User: How can an antibody cover a patch of aromatic and aliphatic side chains while accommodating the charges around it? That is the problem posed by this site on a DUF7041 domain-containing protein from Araneoidea.

Target: MSEVGAVQIPVYNRSDPALWFIMCESTFKLAAPKPITESVTKFNYVVSHLPPEVASLVRDILMNPDATDPQNLCI

Starting Fv: VH: EVQLVQSGAEVKKPGESLKISCKGSGYDFWDALIGWVRQMPGKGLEWMGIIIPVKGATRYSPSFQGQVTISADKSITTAYLQWSSLKASDTAMYYCARFKLLIGFDYWGQGTLVTVSS VL: DIVMTQTPLSSPVTLGQPASISCRSSQSLVRSDGVNALSWLQQRPGQPPRLLIYDASTRFSGVPDRFSGSGAGTDFTLKISRVEAEDVGVYYCMQDLQFPFTFGGGTKVEIK

Structure prediction before any mutation:
Amino acid sequence: MSEVGAVQIPVYNRSDPALWFIMCESTFKLAAPKPITESVTKFNYVVSHLPPEVASLVRDILMNPDATDPQNLCI
Amino acid sequence: EVQLVQSGAEVKKPGESLKISCKGSGYDFWDALIGWVRQMPGKGLEWMGIIIPVKGATRYSPSFQGQVTISADKSITTAYLQWSSLKASDTAMYYCARFKLLIGFDYWGQGTLVTVSS
Amino acid sequence: DIVMTQTPLSSPVTLGQPASISCRSSQSLVRSDGVNALSWLQQRPGQPPRLLIYDASTRFSGVPDRFSGSGAGTDFTLKISRVEAEDVGVYYCMQDLQFPFTFGGGTKVEIK
């Protein structure tokens, strides 16, 4: 069984994004069988419920490795 | 009370390395990104790049790609901007700012003045 | 890259009078959900930028209601209904529809 399965993320409210994030946090705290506390898991849930253009910004960061990125430390 | 506190002003010579920091507090780190913005003396704002601290993934403006490194230490909620070899043209004010998805750059650090003189 | 063009470059205003700042983008900033990915920032002298307006017209928390944003697509306006001494500074528009994020050149508001 999935320990992170039954989470109903609130419908995005484009008129009040700050409230939407508050409701997401509340949903994570109330998740069954146990609260969702892991930051990467929270992030992934939020991203899957974003408008396409906003999700694309996130995807562009994650899926577009920069060959000149010093973080790679190839040498 | 969201705060972004940057490291202090720097006076450097060309060719020296430098790493400046931006420590965030008062918010949940999982849903925010950190961007870096340059302001050259008397000029406007230039977006340099952005990082997802919980993932470590970065995206640079084409103008700054290969010029700087953006990194983060998620355990201490700190982002970094660094140069391996400074140039006089790097003299500027550098801001970090929190990018909240769906909102934008909502909170800004106080800025770090970097002066590079021969 | 989306080019952001602001006018005027400088806006001297009598205290208590309105100010209006224009921002034009080289391409539409509208998302598929109808929201315009346009922010307005204020930079007071010697201070970091501060968010005033996001989504073209939504005031950020703690921003006085004398600031209002309007517009859609490629044409956007920031209005200050009654300029106060604390409103002196440079105002920037910014798009966050796509990378690279880009800013307008800034509009200096000053009391004449």
């Amino acid at each position: 069984m999935s320990e992170v399965g039954a989470v109903q993320i609130p419908v995005y409210n484009r008129s009040d994004p700050a409230l939407w994030f508050i409701m997401c946090e509340s949903t994570f705290k109330l998740a069954a069988p146990k609260p969702i506390t892991e930051s990467v898991t929270k992030f992934n849930y939020v991203v899957s419920h974003l408008p396409p253009e906003v999700a694309s910004l996130v995807r562009d960061i994650l899926m577009n490795p920069d060959a000149t990125d010093p973080q790679n430390l190839c040498i | 009370e969201v705060q972004l506190v940057q490291s202090g002003a720097e006076v450097k010579k060309p060719g020296e390395s430098l790493k400046i920091s931006c420590k965030g507090s008062g918010y949940d780190f999982w849903d925010a990104l950190i961007g870096w913005v340059r302001q050259m003396p008397g000029k406007g704002l230039e977006w340099m790049g952005i990082i997802i601290p919980v993932k470590g993934a970065t995206r640079y403006s084409p103008s700054f790609q290969g010029q700087v490194t953006i990194s983060a230490d998620k355990s201490i909620t700190t982002a970094y901007l660094q140069w391996s070899s400074l140039k006089a043209s790097d003299t500027a004010m550098y801001y970090c700012a929190r990018f909240k998805l769906l909102i934008g750059f909502d909170y800004w650090g106080q800025g770090t003045l970097v002066t590079v003189s021969s | 890259d989306i080019v952001m063009t602001q006018t005027p470059l400088s806006s001297p205003v009598t205290l208590g009078q309105p100010a209006s700042i224009s921002c034009r983008s080289s391409q539409s900033l509208v998302r598929s959900d109808g929201v315009n990915a346009l922010s307005w920032l204020q930079q007071r002298p010697g201070q970091p930028p501060r968010l005033l307006i996001y989504d073209a017209s939504t005031r950020f928390s703690g921003v006085p209601d004398r600031f209002s944003g309007s517009g859609a697509g490629t044409d956007f306006t920031l209005k200050i209904s009654r300029v106060e001494a604390e409103d002196v500074g440079v105002y920037y528009c910014m798009q966050d529809l796509q990378f690279p994020f880009t800013f307008g050149g800034g509009t200096k508001v000053e009391i004449k």

Advisor: It must match both shape and polarity. All structures and binding effects here are computed predictions, not laboratory measurements. HC and LC mark the binder's heavy and light chain residues, and unmarked residues are the target's. Numbering is sequential along each chain.

User: Rate HC K55F with LC R31W and G34Q: helps, hurts, or neutral? HC Lys55 touches Phe43 and Leu62 and hydrogen-bonds to Asn44. LC Arg31 meets Glu53 and Val54, and LC Gly34 grazes Arg14.

Advisor: It hurts predicted binding badly. No reliable complex emerges, so the new contacts are unknown. Added bulk may be responsible, but no single edit can be blamed.

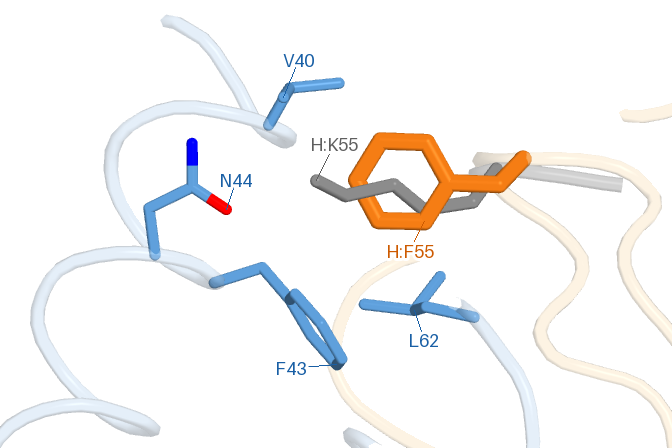
HC K55F overlaid on the earlier pose near Phe43, Asn44 and Leu62, with the old side chain gray, the new orange and target residues blue. These views use one predicted model apiece and draw its polar contacts as dashes; the discussion ignores those that don't recur across predictions.

User: Is the variant with HC D31R, LC G34K and LC D96R going to bind worse? HC Asp31 has no steady partner, while LC Gly34 and LC Asp96 skim Arg14 and Leu57, respectively.

Advisor: Yes, it is predicted to be worse. HC Arg31 reaches Phe21, but HC Lys55 and HC Ala57 both leave Leu62. The added positive charge may shift how the antibody sits.

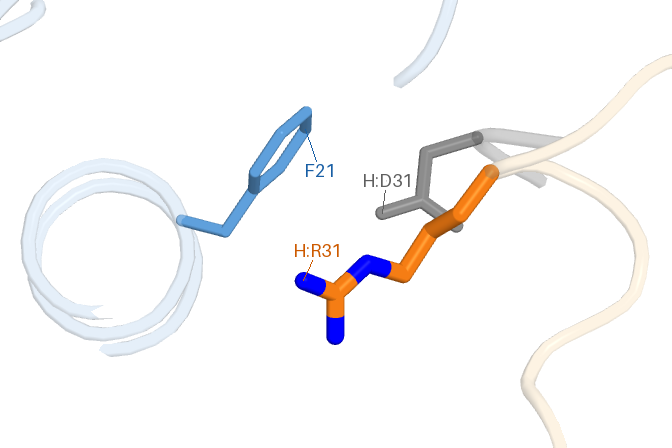
HC D31R beside target Phe21.

User: Is HC K100M, in CDR-H3, an improvement over the current lead? The lysine rests on Phe21.

Advisor: No, it's modelled as on par and is not kept. Methionine also rests on Phe21, suggesting that this contact depends on side-chain length more than positive charge.

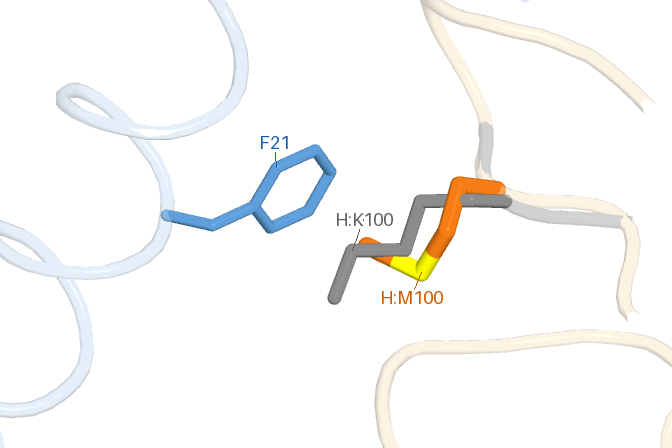
HC K100M beside target Phe21.

User: Rate HC K55N with LC R31N. The lysine, in CDR-H2, contacts Phe43, Asn44 and Leu62, and the arginine, in CDR-L1, contacts Glu53 and Val54.

Advisor: It hurts in the prediction. HC Asn55 only brushes Leu62 and Gln71, and LC Asn31 retains just Glu53. Losing lysine's reach to Phe43 and Asn44 is a plausible cause, though the edits aren't separated.

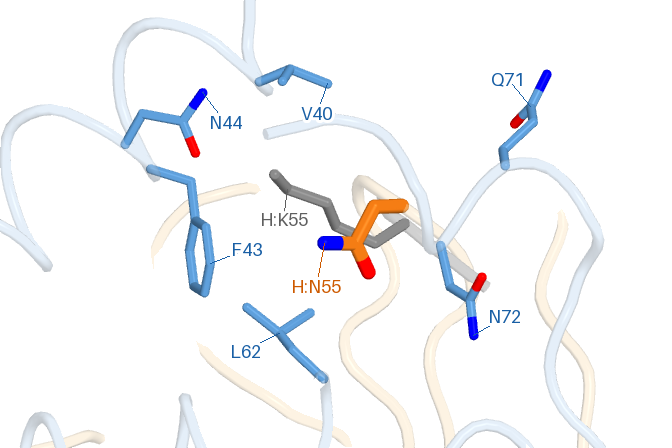
HC K55N with target Phe43, Asn44, Leu62 and Gln71.

User: Will HC R59I with LC S32Y bind worse? HC Arg59 lies against Ile61 and forms a salt bridge with Asp60, while LC Ser32 hydrogen-bonds to Glu53.

Advisor: Yes, far worse by prediction, with no dependable pose. Both edits replace polar partners of acidic residues, which may explain it.

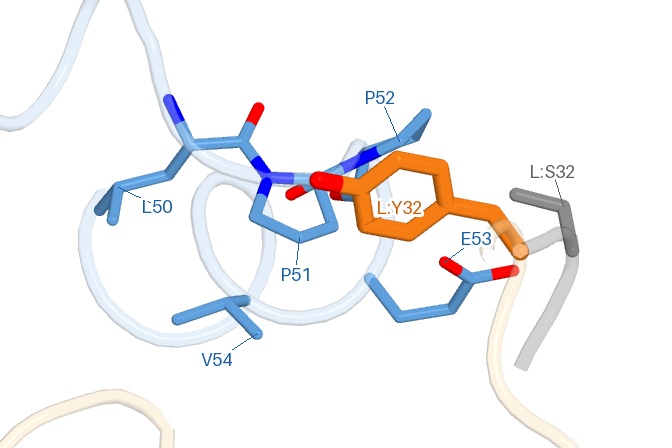
LC S32Y overlaid on the earlier pose near target Pro51, Glu53 and Val54.

User: Is HC D28N an improvement? This CDR-H1 aspartate sits near Glu25, another negative charge.

Advisor: No, predicted binding is on par. Asparagine removes the like-charge pairing and only grazes Glu25, so that repulsion probably costs little.

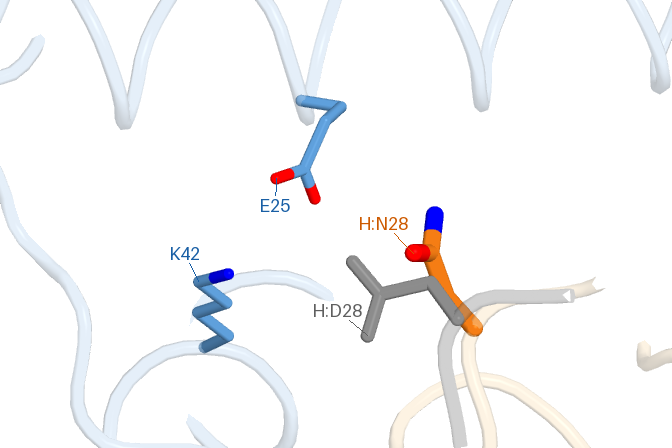
HC D28N near target Glu25 and Lys42.

User: Rate HC R59L alone. It replaces the CDR-H2 partner of Asp60 and Ile61.

Advisor: It hurts greatly in the prediction, and the antibody cannot be placed with confidence. This isolates the arginine's importance, probably as a long hydrogen-bond donor that neither leucine nor isoleucine can imitate.

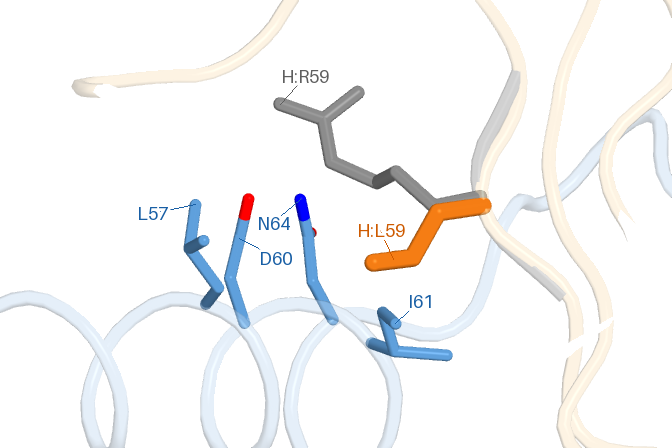
HC R59L overlaid on the earlier pose near target Asp60, Ile61 and Asn64.

User: Is HC K100D, replacing the lysine on Phe21, going to bind worse?

Advisor: Yes, it is computed to be worse, so the starting design remains the current lead. Aspartate hardly reaches Phe21, and LC Tyr54 loses Pro17. A short carboxylate likely covers the ring less well than lysine or methionine.

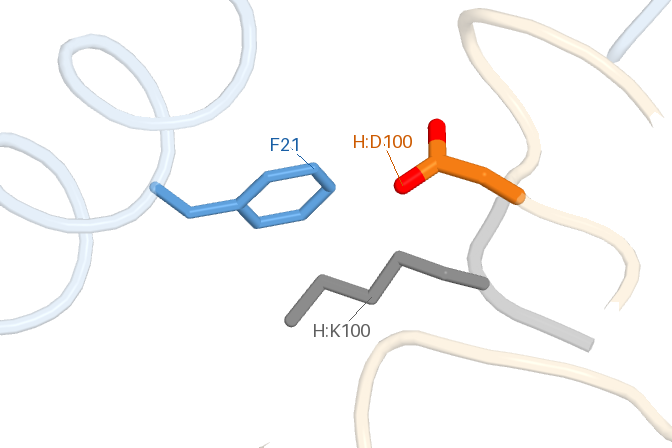
HC K100D beside target Phe21.

User: Is LC F99L an improvement? This CDR-L3 phenylalanine lies against Leu57, Asp60 and Ile61.

Advisor: Yes, it's a predicted improvement and becomes the current lead. Leucine keeps Leu57 and Ile61. HC Arg59 trades its salt bridge for a hydrogen bond to the backbone of Asp60, and HC Thr58 gains a backbone hydrogen bond with Asn64. The smaller side chain may let CDR-H2 settle differently.

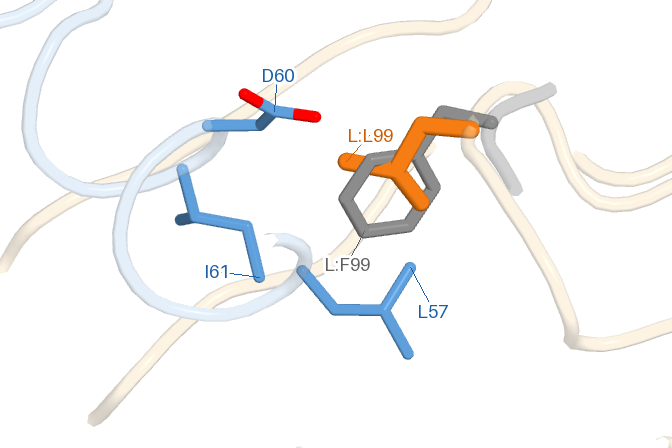
LC F99L with target Leu57, Asp60 and Ile61.

User: Rate HC D31F with HC K55E. HC Asp31 now touches Phe21, and HC Lys55 still meets Phe43, Asn44 and Leu62.

Advisor: It hurts modelled binding. HC Phe31 contacts Phe21 and Val46, but HC Glu55 keeps only Leu62. Losing Phe43 and Asn44 is again a likely cause, although the two edits share the result.

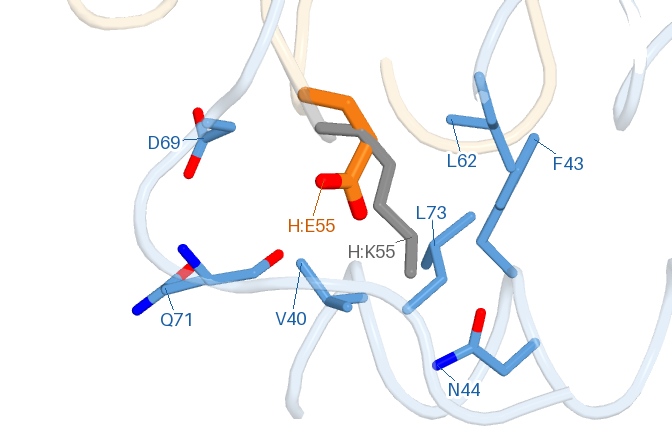
HC K55E with target Phe43, Asn44, Leu62 and Asp69.

User: Will the variant with HC D31N, HC K100M and LC D96Y bind worse? Both heavy chain residues touch Phe21, and LC Asp96 skims Leu57.

Advisor: No, it is predicted to bind better, and all three edits carry forward. HC Met100 stays on Phe21, HC Asn31 brushes it, LC Tyr96 only skims Leu57, and HC Leu101 gains Leu50. Removing charges beside a hydrophobic surface may help, but no edit earns individual credit, and HC K100M alone is neutral in the starting design.

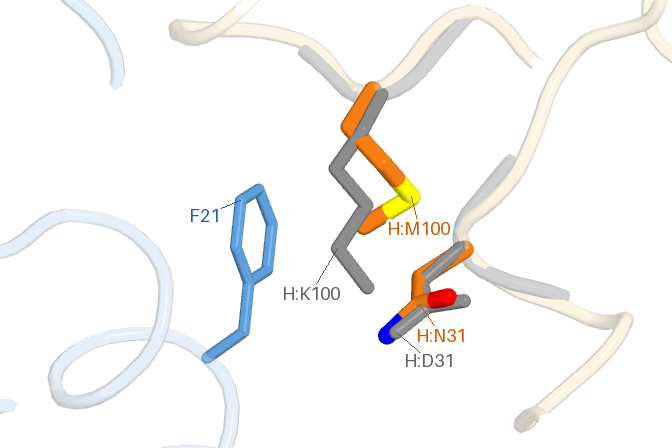
HC K100M and HC D31N beside target Phe21.

User: Is HC W30E with HC L101M and LC Q98I an improvement? HC Trp30 hydrogen-bonds to Glu25 and covers Phe28, Ser39, Lys42, Phe43 and Val46. HC Leu101 meets Phe43, Leu50, Val54 and Val58, while LC Gln98 grazes Leu57.

Advisor: No, it's a predicted step backward. HC Glu30 retains only Ser39, HC Met101 exchanges Phe43 for Val47, and LC Ile98 remains peripheral. Losing tryptophan's broad ring is the likeliest cause, though it isn't isolated.

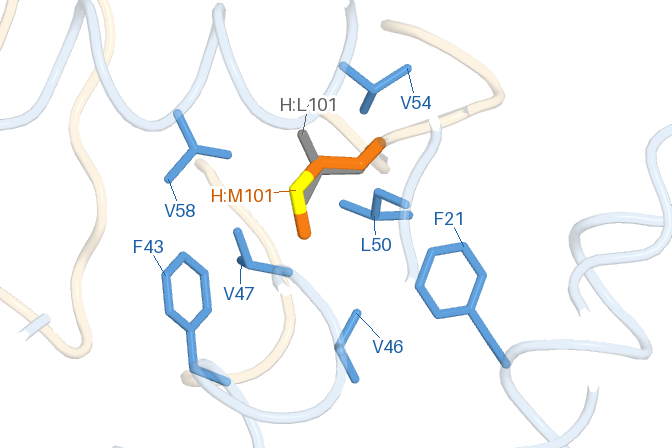
HC L101M among target Phe43, Val47, Leu50, Val54 and Val58.

User: Rate HC T58M with LC R31T. The threonine lightly touches Ile61 and Asn64, and the arginine lies on Glu53 and Val54.

Advisor: It helps predicted binding, and both edits join the current lead. HC Met58 only grazes Ile61, Asn64 and Asp66, while LC Thr31 keeps Glu53. Nearby, LC Asp33 gains a hydrogen bond to Tyr12, and HC Leu102 leaves Phe21 and Val54 for Arg14. Removing a long cation near Arg14 may allow this rearrangement, but either edit could contribute.

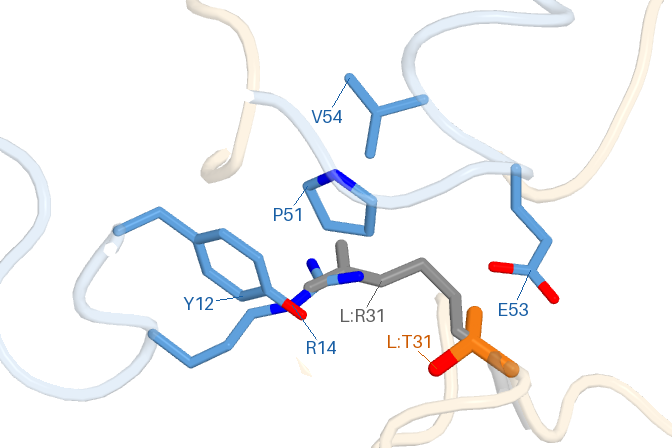
LC R31T with target Tyr12, Arg14, Glu53 and Val54.

User: Is LC Y96N going to bind worse? The tyrosine just reaches Leu57.

Advisor: No, about equally in the model, and tyrosine stays. Asparagine makes the same marginal contact, suggesting that the aromatic ring is unnecessary here.

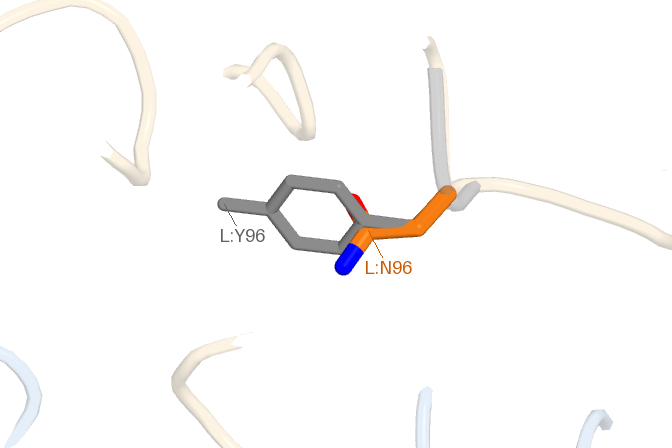
LC Y96N, with no target residue close enough to be drawn.

User: Is LC V35I an improvement? This CDR-L1 valine sits against Arg14.

Advisor: No, the prediction is a step backward. Isoleucine adds a contact with Tyr12, but Arg14 loses its salt bridge to LC Asp33 and its contact with HC Leu102. The extra carbon may nudge Arg14 away from those partners.

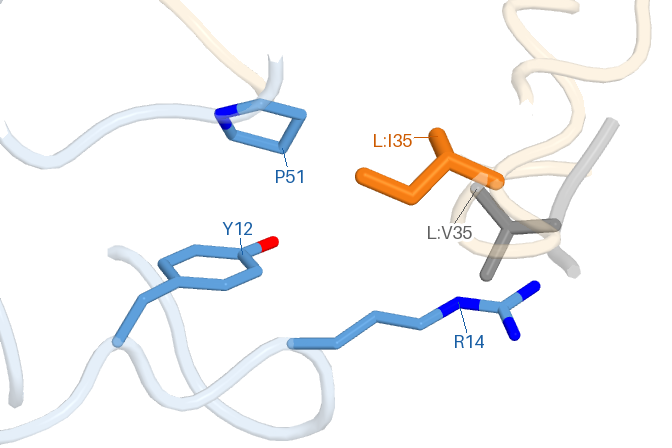
LC V35I with target Tyr12, Arg14 and Pro51.

User: Which design comes out best overall?

Advisor: The one carrying HC D31N, T58M and K100M with LC R31T, D96Y and F99L. It is predicted to bind far better than the start, with a confidently modelled interface.

Final Fv: VH: EVQLVQSGAEVKKPGESLKISCKGSGYDFWNALIGWVRQMPGKGLEWMGIIIPVKGAMRYSPSFQGQVTISADKSITTAYLQWSSLKASDTAMYYCARFMLLIGFDYWGQGTLVTVSS VL: DIVMTQTPLSSPVTLGQPASISCRSSQSLVTSDGVNALSWLQQRPGQPPRLLIYDASTRFSGVPDRFSGSGAGTDFTLKISRVEAEDVGVYYCMQYLQLPFTFGGGTKVEIK

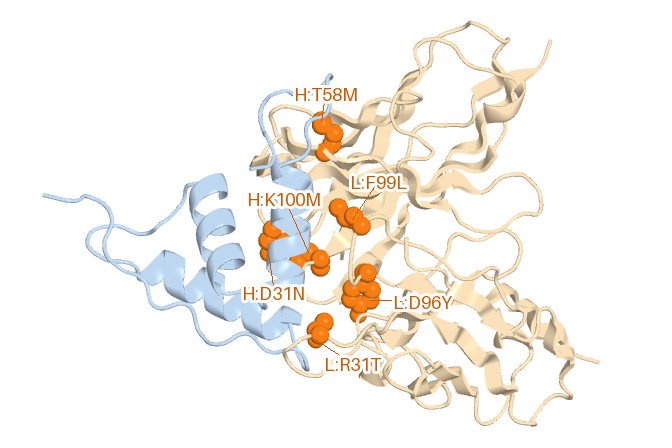
The whole final complex, with the target pale blue, the binder pale orange and side chains that differ from the start as orange spheres.

User: What does this target want from a binder?

Advisor: The predictions favor a hydrophobic center: a broad aromatic at HC 30 over Phe28 and Phe43, aliphatic residues at HC 50 and 52 against Ile61, and leucines at HC 101 and 102 around Leu50. Phe21 suits a long side chain at HC 100, and Leu57 is covered at LC 99, where leucine does better than phenylalanine.

Around that center they favor specific polar partners: HC Lys55 for Asn44, HC Arg59 for Asp60, LC Ser32 for Glu53 and LC Asp33 for Arg14. Single edits argue against leucine at HC 59, aspartate at HC 100 and isoleucine at LC 35. Combined edits warn, less directly, against replacing HC Trp30 or HC Lys55 and against crowding CDR-L1 with aromatics.